# A minibinder interface on the Death-on-curing protein

The binder covered a largely helical surface of the Death-on-curing protein from Eubacteriales, where nonpolar side chains lay among charged ones. Everything said here about binding comes from computed structures and outcomes, not measurements.

Target sequence: MKRISVEQVIKLHDKLVGATGGHTGVRDFKLLESALNNAYATFDGRDLYEALEAKCANICFCMVYNHPFIDGNKRIGLYVMLILLEYNEMKLDFSQDDLVDLGLGIANGTYKQDYIQKWIIDHKV

Starting binder, 63 residues in three helices: VPKSIKDLSREEVERLGIGNVRAARNPEAFLADEDESDAEIMEVALRVGRKLAKAYEEALASR

Here is the predicted structure of the unmutated complex.
Amino acid sequence: MKRISVEQVIKLHDKLVGATGGHTGVRDFKLLESALNNAYATFDGRDLYEALEAKCANICFCMVYNHPFIDGNKRIGLYVMLILLEYNEMKLDFSQDDLVDLGLGIANGTYKQDYIQKWIIDHKV
Amino acid sequence: VPKSIKDLSREEVERLGIGNVRAARNPEAFLADEDESDAEIMEVALRVGRKLAKAYEEALASR
């Protein structure tokens, strides 16, 4: 699977948050590394998160949960997830309502990793 | 069934999407000074950002 580096996520975060006048910067670099690397973890030589959907949902959730940036963790989590799906050529079909609802549920803590993964699966072409 | 976007306030919608909307309105600044090694993923990021911006702009217009 095509991946995104910690440095690339920091650049994207700067562009996303800097454009809004928010506070840029990494709060905890180790938690940022963990959020991006946990999806690729193995146990007994098997992927803990096997499917692309599972990996991308895990990255989104961990970006929010680990709170690695000073600001914008929920926004960058959704953004990185969608970038990785597109970068790996997964086609999604969703309405504007569907997308905003997902963003809201992630932002307010209602939607956890399992829901995010199910959302991706339900909107896959 | 997810909640309808019409249940959201203007402020709630703006908070979710303003960064992507501003990035989509200035793609040259978004792509400026990127190394060639990052060019592919930054182009993907801009495409995704435009989809997000479109969704939030349409939500705002319906308010």
């Amino acid at each position: 699977m095509k991946r995104i580096s910690v440095e690339q996520v920091i650049k994207l975060h700067d562009k996303l948050v800097g454009a809004t006048g928010g506070h840029t910067g990494v709060r905890d670099f180790k938690l940022l590394e963990s959020a991006l690397n946990n999806a690729y973890a193995t146990f007994d030589g098997r992927d803990l998160y096997e499917a692309l959907e599972a990996k991308c949902a895990n990255i989104c959730f961990c970006m929010v949960y680990n709170h690695p940036f000073i600001d914008g963790n929920k926004r960058i989590g959704l953004y990185v997830m969608l970038i990785l799906l597109e970068y790996n050529e997964m086609k999604l079909d969703f309405s504007q309502d569907d997308l905003v609802d997902l963003g809201l549920g992630i932002a307010n803590g209602t939607y956890k990793q399992d829901y995010i993964q199910k959302w991706i699966i339900d909107h896959k072409v | 069934v997810p909640k309808s976007i019409k249940d959201l306030s203007r402020e709630e919608v703006e908070r979710l999407g303003i960064g992507n909307v501003r990035a989509a309105r200035n793609p040259e600044a978004f792509l400026a000074d990127e190394d060639e090694s990052d060019a592919e993923i930054m182009e993907v990021a801009l495409r995704v950002g435009r989809k997000l911006a479109k969704a939030y702009e349409e939500a705002l217009a319906s308010r």

Each variant carried one swap and was compared with the parent sequence, meaning the best design up to that point.

## Contacts around target Ala19 and Leu99

The swap G19A, in helix 1, was predicted to leave binding unchanged. Glycine had only grazed target Leu16, Ala19 and Thr20, whereas alanine rested against Leu16. Contacts lost elsewhere, including those of binder Leu8 with target Leu104 and binder Tyr56 with target Val100, may have offset this small addition.

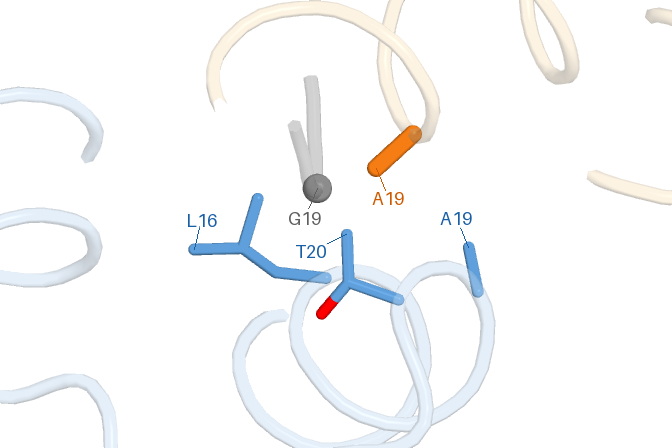
G19A, with the old residue in gray, the new one in orange and target Leu16, Ala19 and Thr20 in blue. Dashes in these pictures mark polar contacts in a single prediction; some don't hold up in repeat predictions, and the text doesn't count them.

R22P, in the same helix, was level with the parent sequence by the score. Proline kept arginine's contact with target Ala19 but could not donate its hydrogen bond to that residue's backbone. Binder Ile18 meanwhile left target Thr20 for Leu78 and Leu99, which may have compensated.

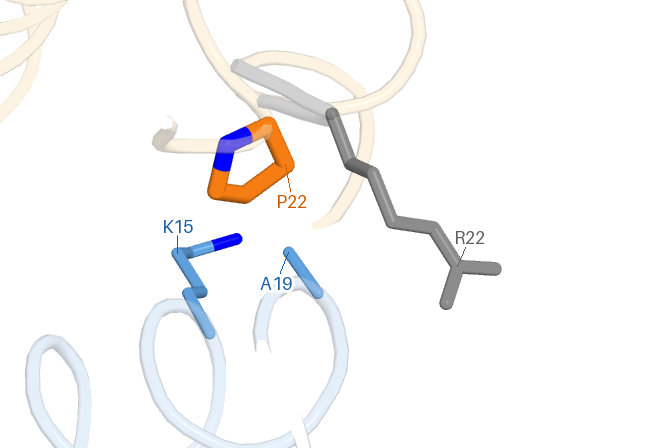
R22P near target Lys15 and Ala19, with the old binder laid onto the new pose.

In helix 3, L52F was predicted to weaken binding. Leucine had nestled against target Tyr79, Leu82 and Leu99. With phenylalanine the binder could not be placed reliably, so it is only an inference that the rigid ring was too bulky for this site.

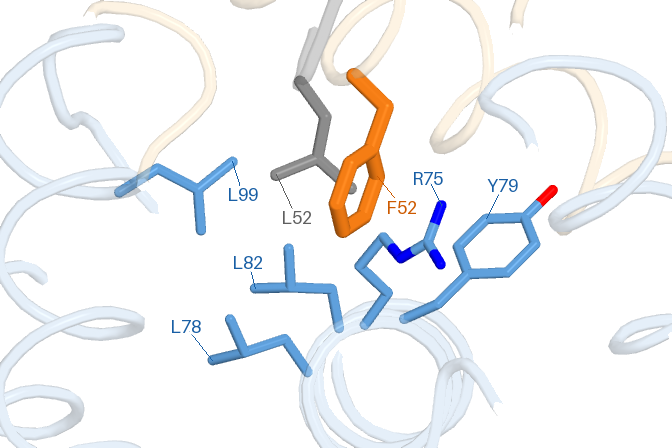
L52F with target Arg75, Leu78, Tyr79, Leu82 and Leu99.

One turn along, Y56F made no appreciable difference to predicted binding. Both rings lay against target Val100, suggesting that the hydroxyl was dispensable. Binder Asn20 gained a hydrogen bond to target Tyr79, while binder Glu58 no longer leaned on target Gln96.

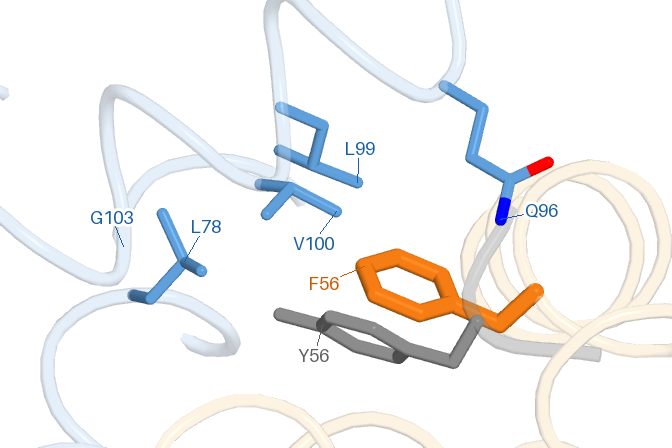
Y56F with target Gln96, Leu99 and Val100.

F30M, in helix 2, was computed to be unfavorable. Methionine retained both the backbone hydrogen bond and the packing with target Lys15, so the local contacts did not explain the result. Farther away, binder Ile18 and Tyr56 lost contact with target Thr20 and Val100, respectively, but the neutral R22P had shared those losses. The starting design remained the parent sequence.

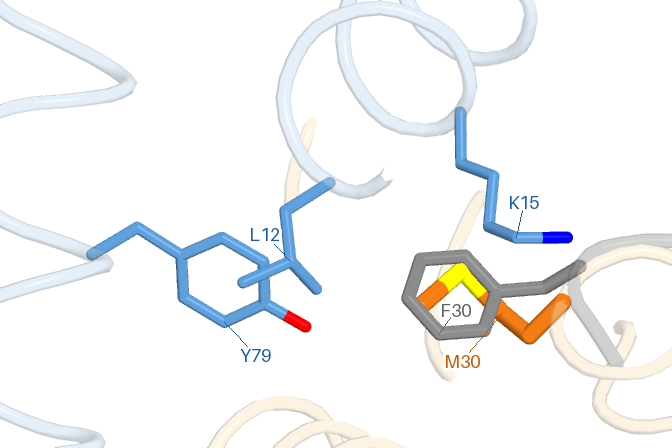
F30M with target Leu12, Lys15 and Tyr79.

G17F, in helix 1, was predicted to boost binding and was carried forward. Glycine had made no lasting contact, whereas the ring reached target Leu99 and Val100, probably shielding their nonpolar surface from water. Hydrogen bonds also formed from the binder's Ile5 backbone to target Asp97 and from binder Glu40 to target Tyr87, although binder Tyr56 and Glu58 lost packing contacts.

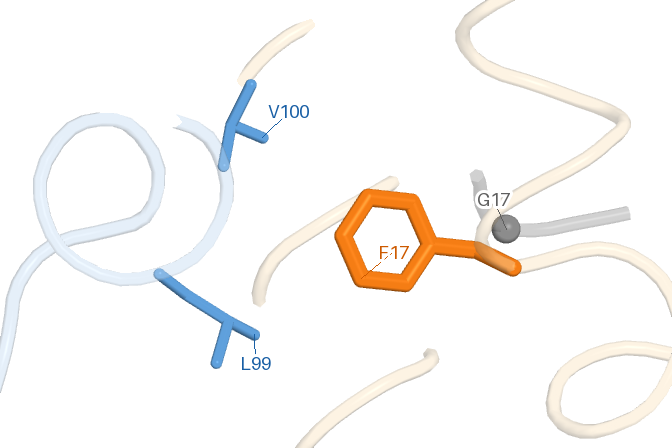
G17F with target Leu99 and Val100.

## The faces of helices 1 and 3

The S9D variant was predicted to bind far better and became the parent sequence. Serine, in helix 1, had lacked a steady partner, but aspartate lay against target Lys74 and formed a salt bridge with it. Binder Glu12 also met Lys74 and paired with target Arg75, so the gain plausibly came from matching two acidic side chains to a basic patch. Binder Arg10 replaced Ile5 and Phe17 against target Val100, and the Ile5 hydrogen bond disappeared.

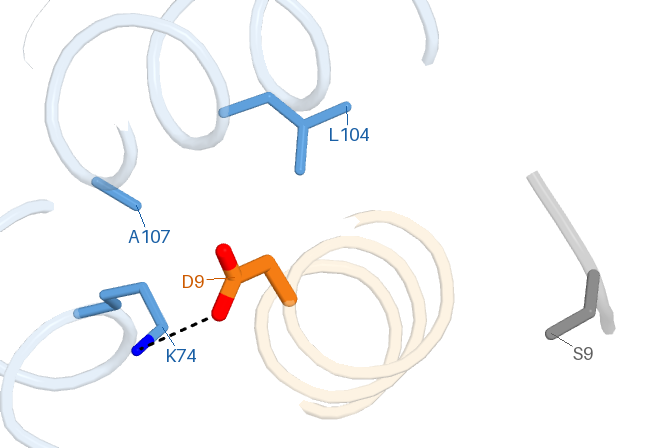
S9D with target Lys74, Leu104 and Ala107, the old binder laid onto the new pose.

L46V, in helix 3, was inferior by the score. Leucine had only brushed target Tyr79, and valine made no consistent contact. With so little contact at stake, the cost may have come from valine's branching next to the backbone, which suits a helix less well.

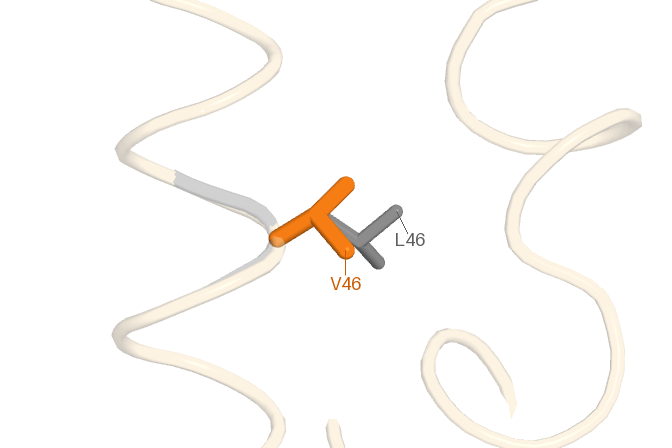
L46V, with no target residue close enough to be drawn.

V44I was predicted to diminish binding sharply. Isoleucine touched the same target residues as valine, Ile83, Glu86 and Tyr87, but the binder shifted as a whole. Helix 1 made new contacts with target Gly103 and Leu104, while binder Glu12 lost target Lys74 and Arg75, and binder Arg10 lost target Val100. Accommodating one extra carbon in helix 3 apparently disturbed distant charge pairing.

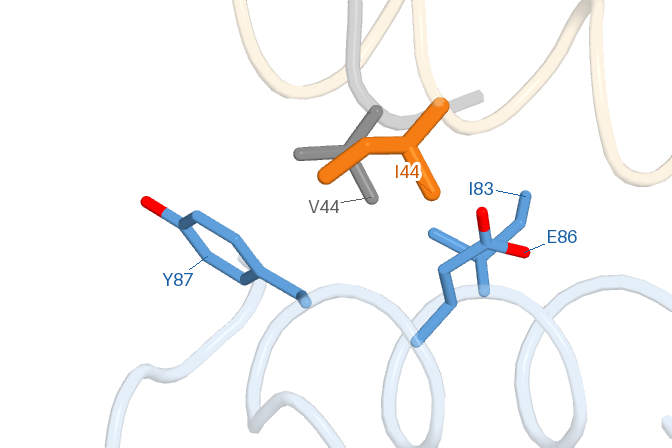
V44I with target Ile83, Glu86 and Tyr87.

Back in helix 1, G19F was predicted to strengthen binding, and it entered the parent sequence. Where glycine had skimmed target Ala19 and Thr20, phenylalanine pressed against both, as well as Lys15, Leu16 and Tyr79. Binder Asn20 gave up its hydrogen bond and packing with Tyr79, and binder Glu12 its contact with target Lys74. The ring probably filled a space too large for alanine, although the neutral G19A had been tested in an earlier parent sequence.

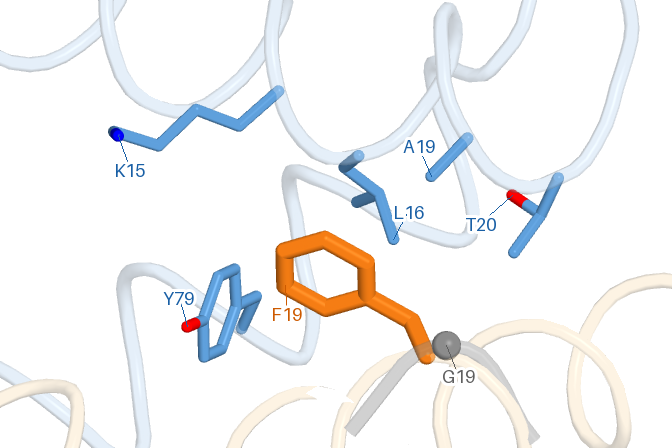
G19F with target Lys15, Leu16, Ala19, Thr20 and Tyr79.

## The polar rim and its nonpolar neighbors

S37E, early in helix 3, was computed to be neutral. Serine and glutamate alike made only glancing contact with target Gln8, so the added length and charge found no new partner.

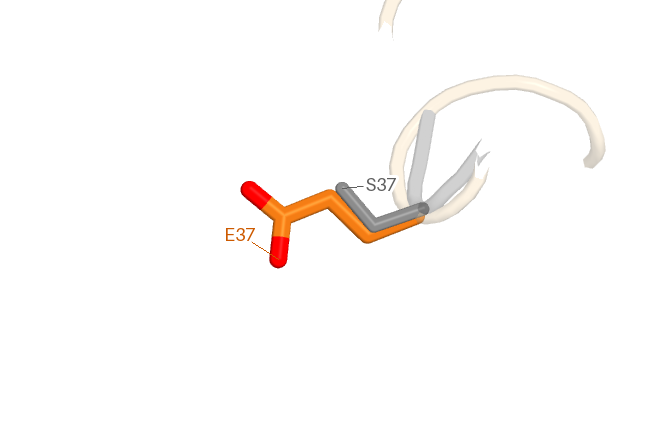
S37E, with no target residue near enough to be shown.

The R15K variant was predicted to bind about as well as the parent sequence. Either side chain in helix 1 lay against target Thr20 and Arg75, leaving a positive charge close to that of Arg75. A new contact between binder Leu16 and target Leu78 brought no evident benefit.

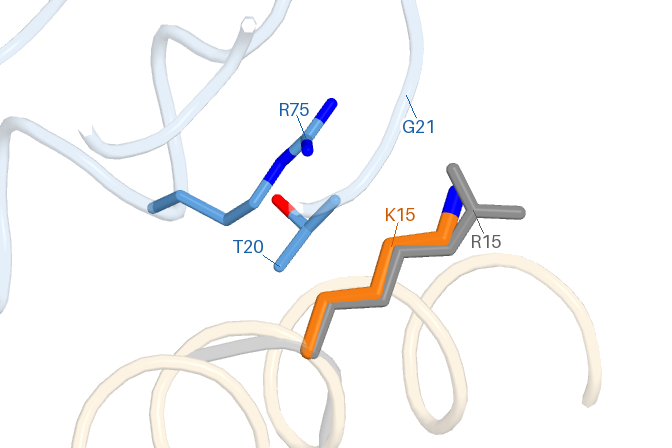
R15K with target Thr20, Gly21 and Arg75.

With R47K, in helix 3, predicted binding hardly changed. Lysine still touched target Glu86 but lacked arginine's salt bridge to it. Binder Lys51 also paired with Glu86, which may have made that bridge redundant.

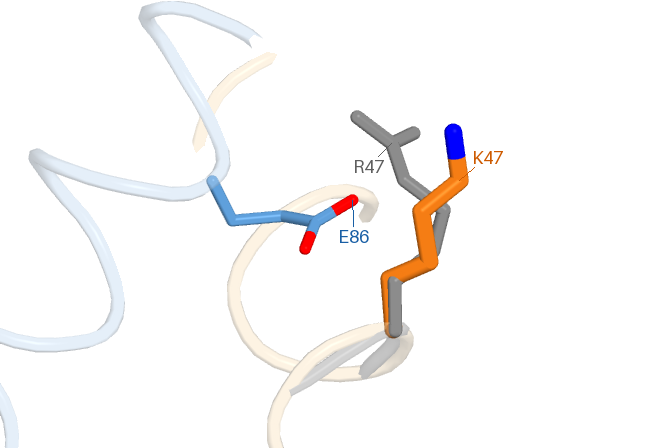
R47K with target Glu86.

D35H, in the loop before helix 3, was neither superior nor inferior by the score. Aspartate had formed a salt bridge with target Lys11, which histidine scarcely reached. Here too a second partner, binder Asp38, may have been enough.

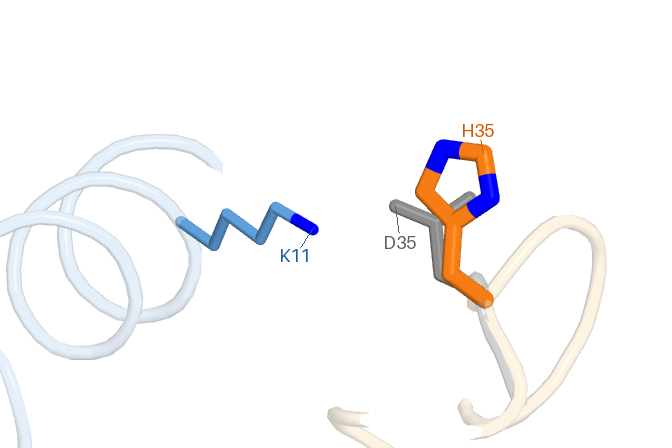
D35H with target Lys11.

V44A left computed binding essentially as it was. Alanine kept contact with target Tyr87 but lost Ile83 and Glu86, while binder Ala55 gained a contact with target Ser95. Taken with V44I, this suggested that the position tolerated a smaller side chain much more readily than a larger one.

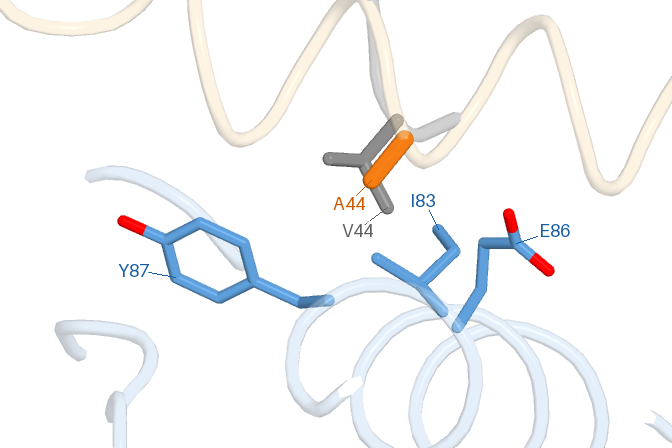
V44A with target Ile83, Glu86 and Tyr87.

M42L, also in helix 3, had no clear effect on predicted binding. Methionine had rested on target Leu12 and Lys15, which leucine only grazed, and the salt bridge between binder Asp35 and target Lys11 was lost. As with D35H, that bridge appeared to matter little.

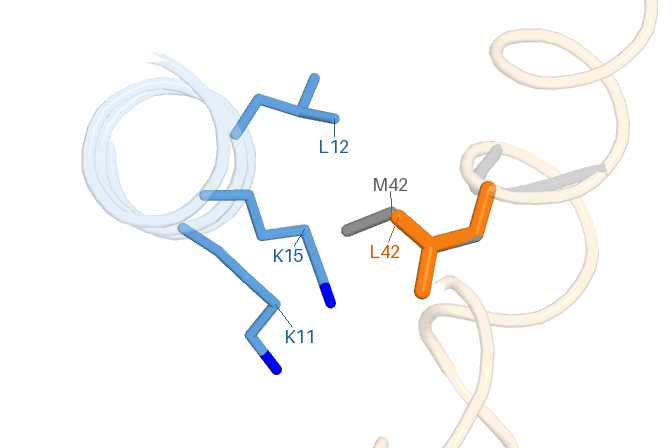
M42L with target Lys11, Leu12 and Lys15.

## The interface as a whole

The best design combined G17F, S9D and G19F, with none of the neutral swaps retained. It was predicted to bind far better than the starting binder, and its interface was modelled with confidence.

Final sequence: VPKSIKDLDREEVERLFIFNVRAARNPEAFLADEDESDAEIMEVALRVGRKLAKAYEEALASR

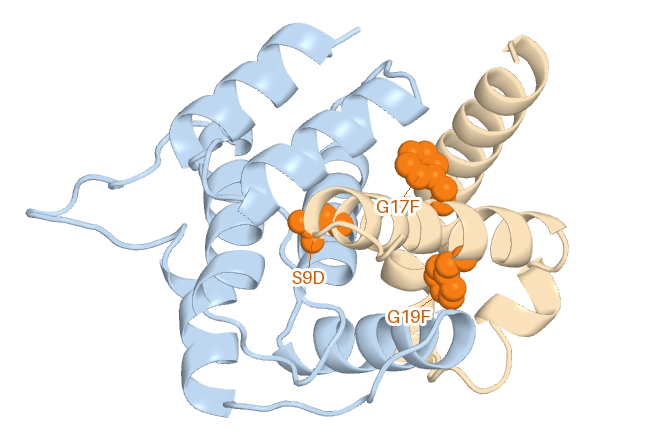
The final complex, with the target in pale blue, the binder in pale orange and the side chains changed by S9D, G17F and G19F as orange spheres.

The predictions favored an acidic side chain at binder position 9, which together with Glu12 faced target Lys74 and Arg75. They also favored phenylalanine over glycine at position 17, beside target Leu99, and at position 19, among target Lys15, Leu16, Ala19, Thr20 and Tyr79. In helix 2, phenylalanine was preferred to methionine at position 30.

Helix 3 supplied a nonpolar face, with binder Ile41, Val44, Ala45, Val48 and Leu52 covering the region around target Leu82, Ile83 and Tyr87, although positions 41, 45 and 48 were never varied. The salt bridges from binder positions 35 and 47 each appeared dispensable. On this helix the predictions favored keeping the existing aliphatic fit and avoiding valine at position 46, phenylalanine at 52 and, above all, the extra bulk of isoleucine at 44.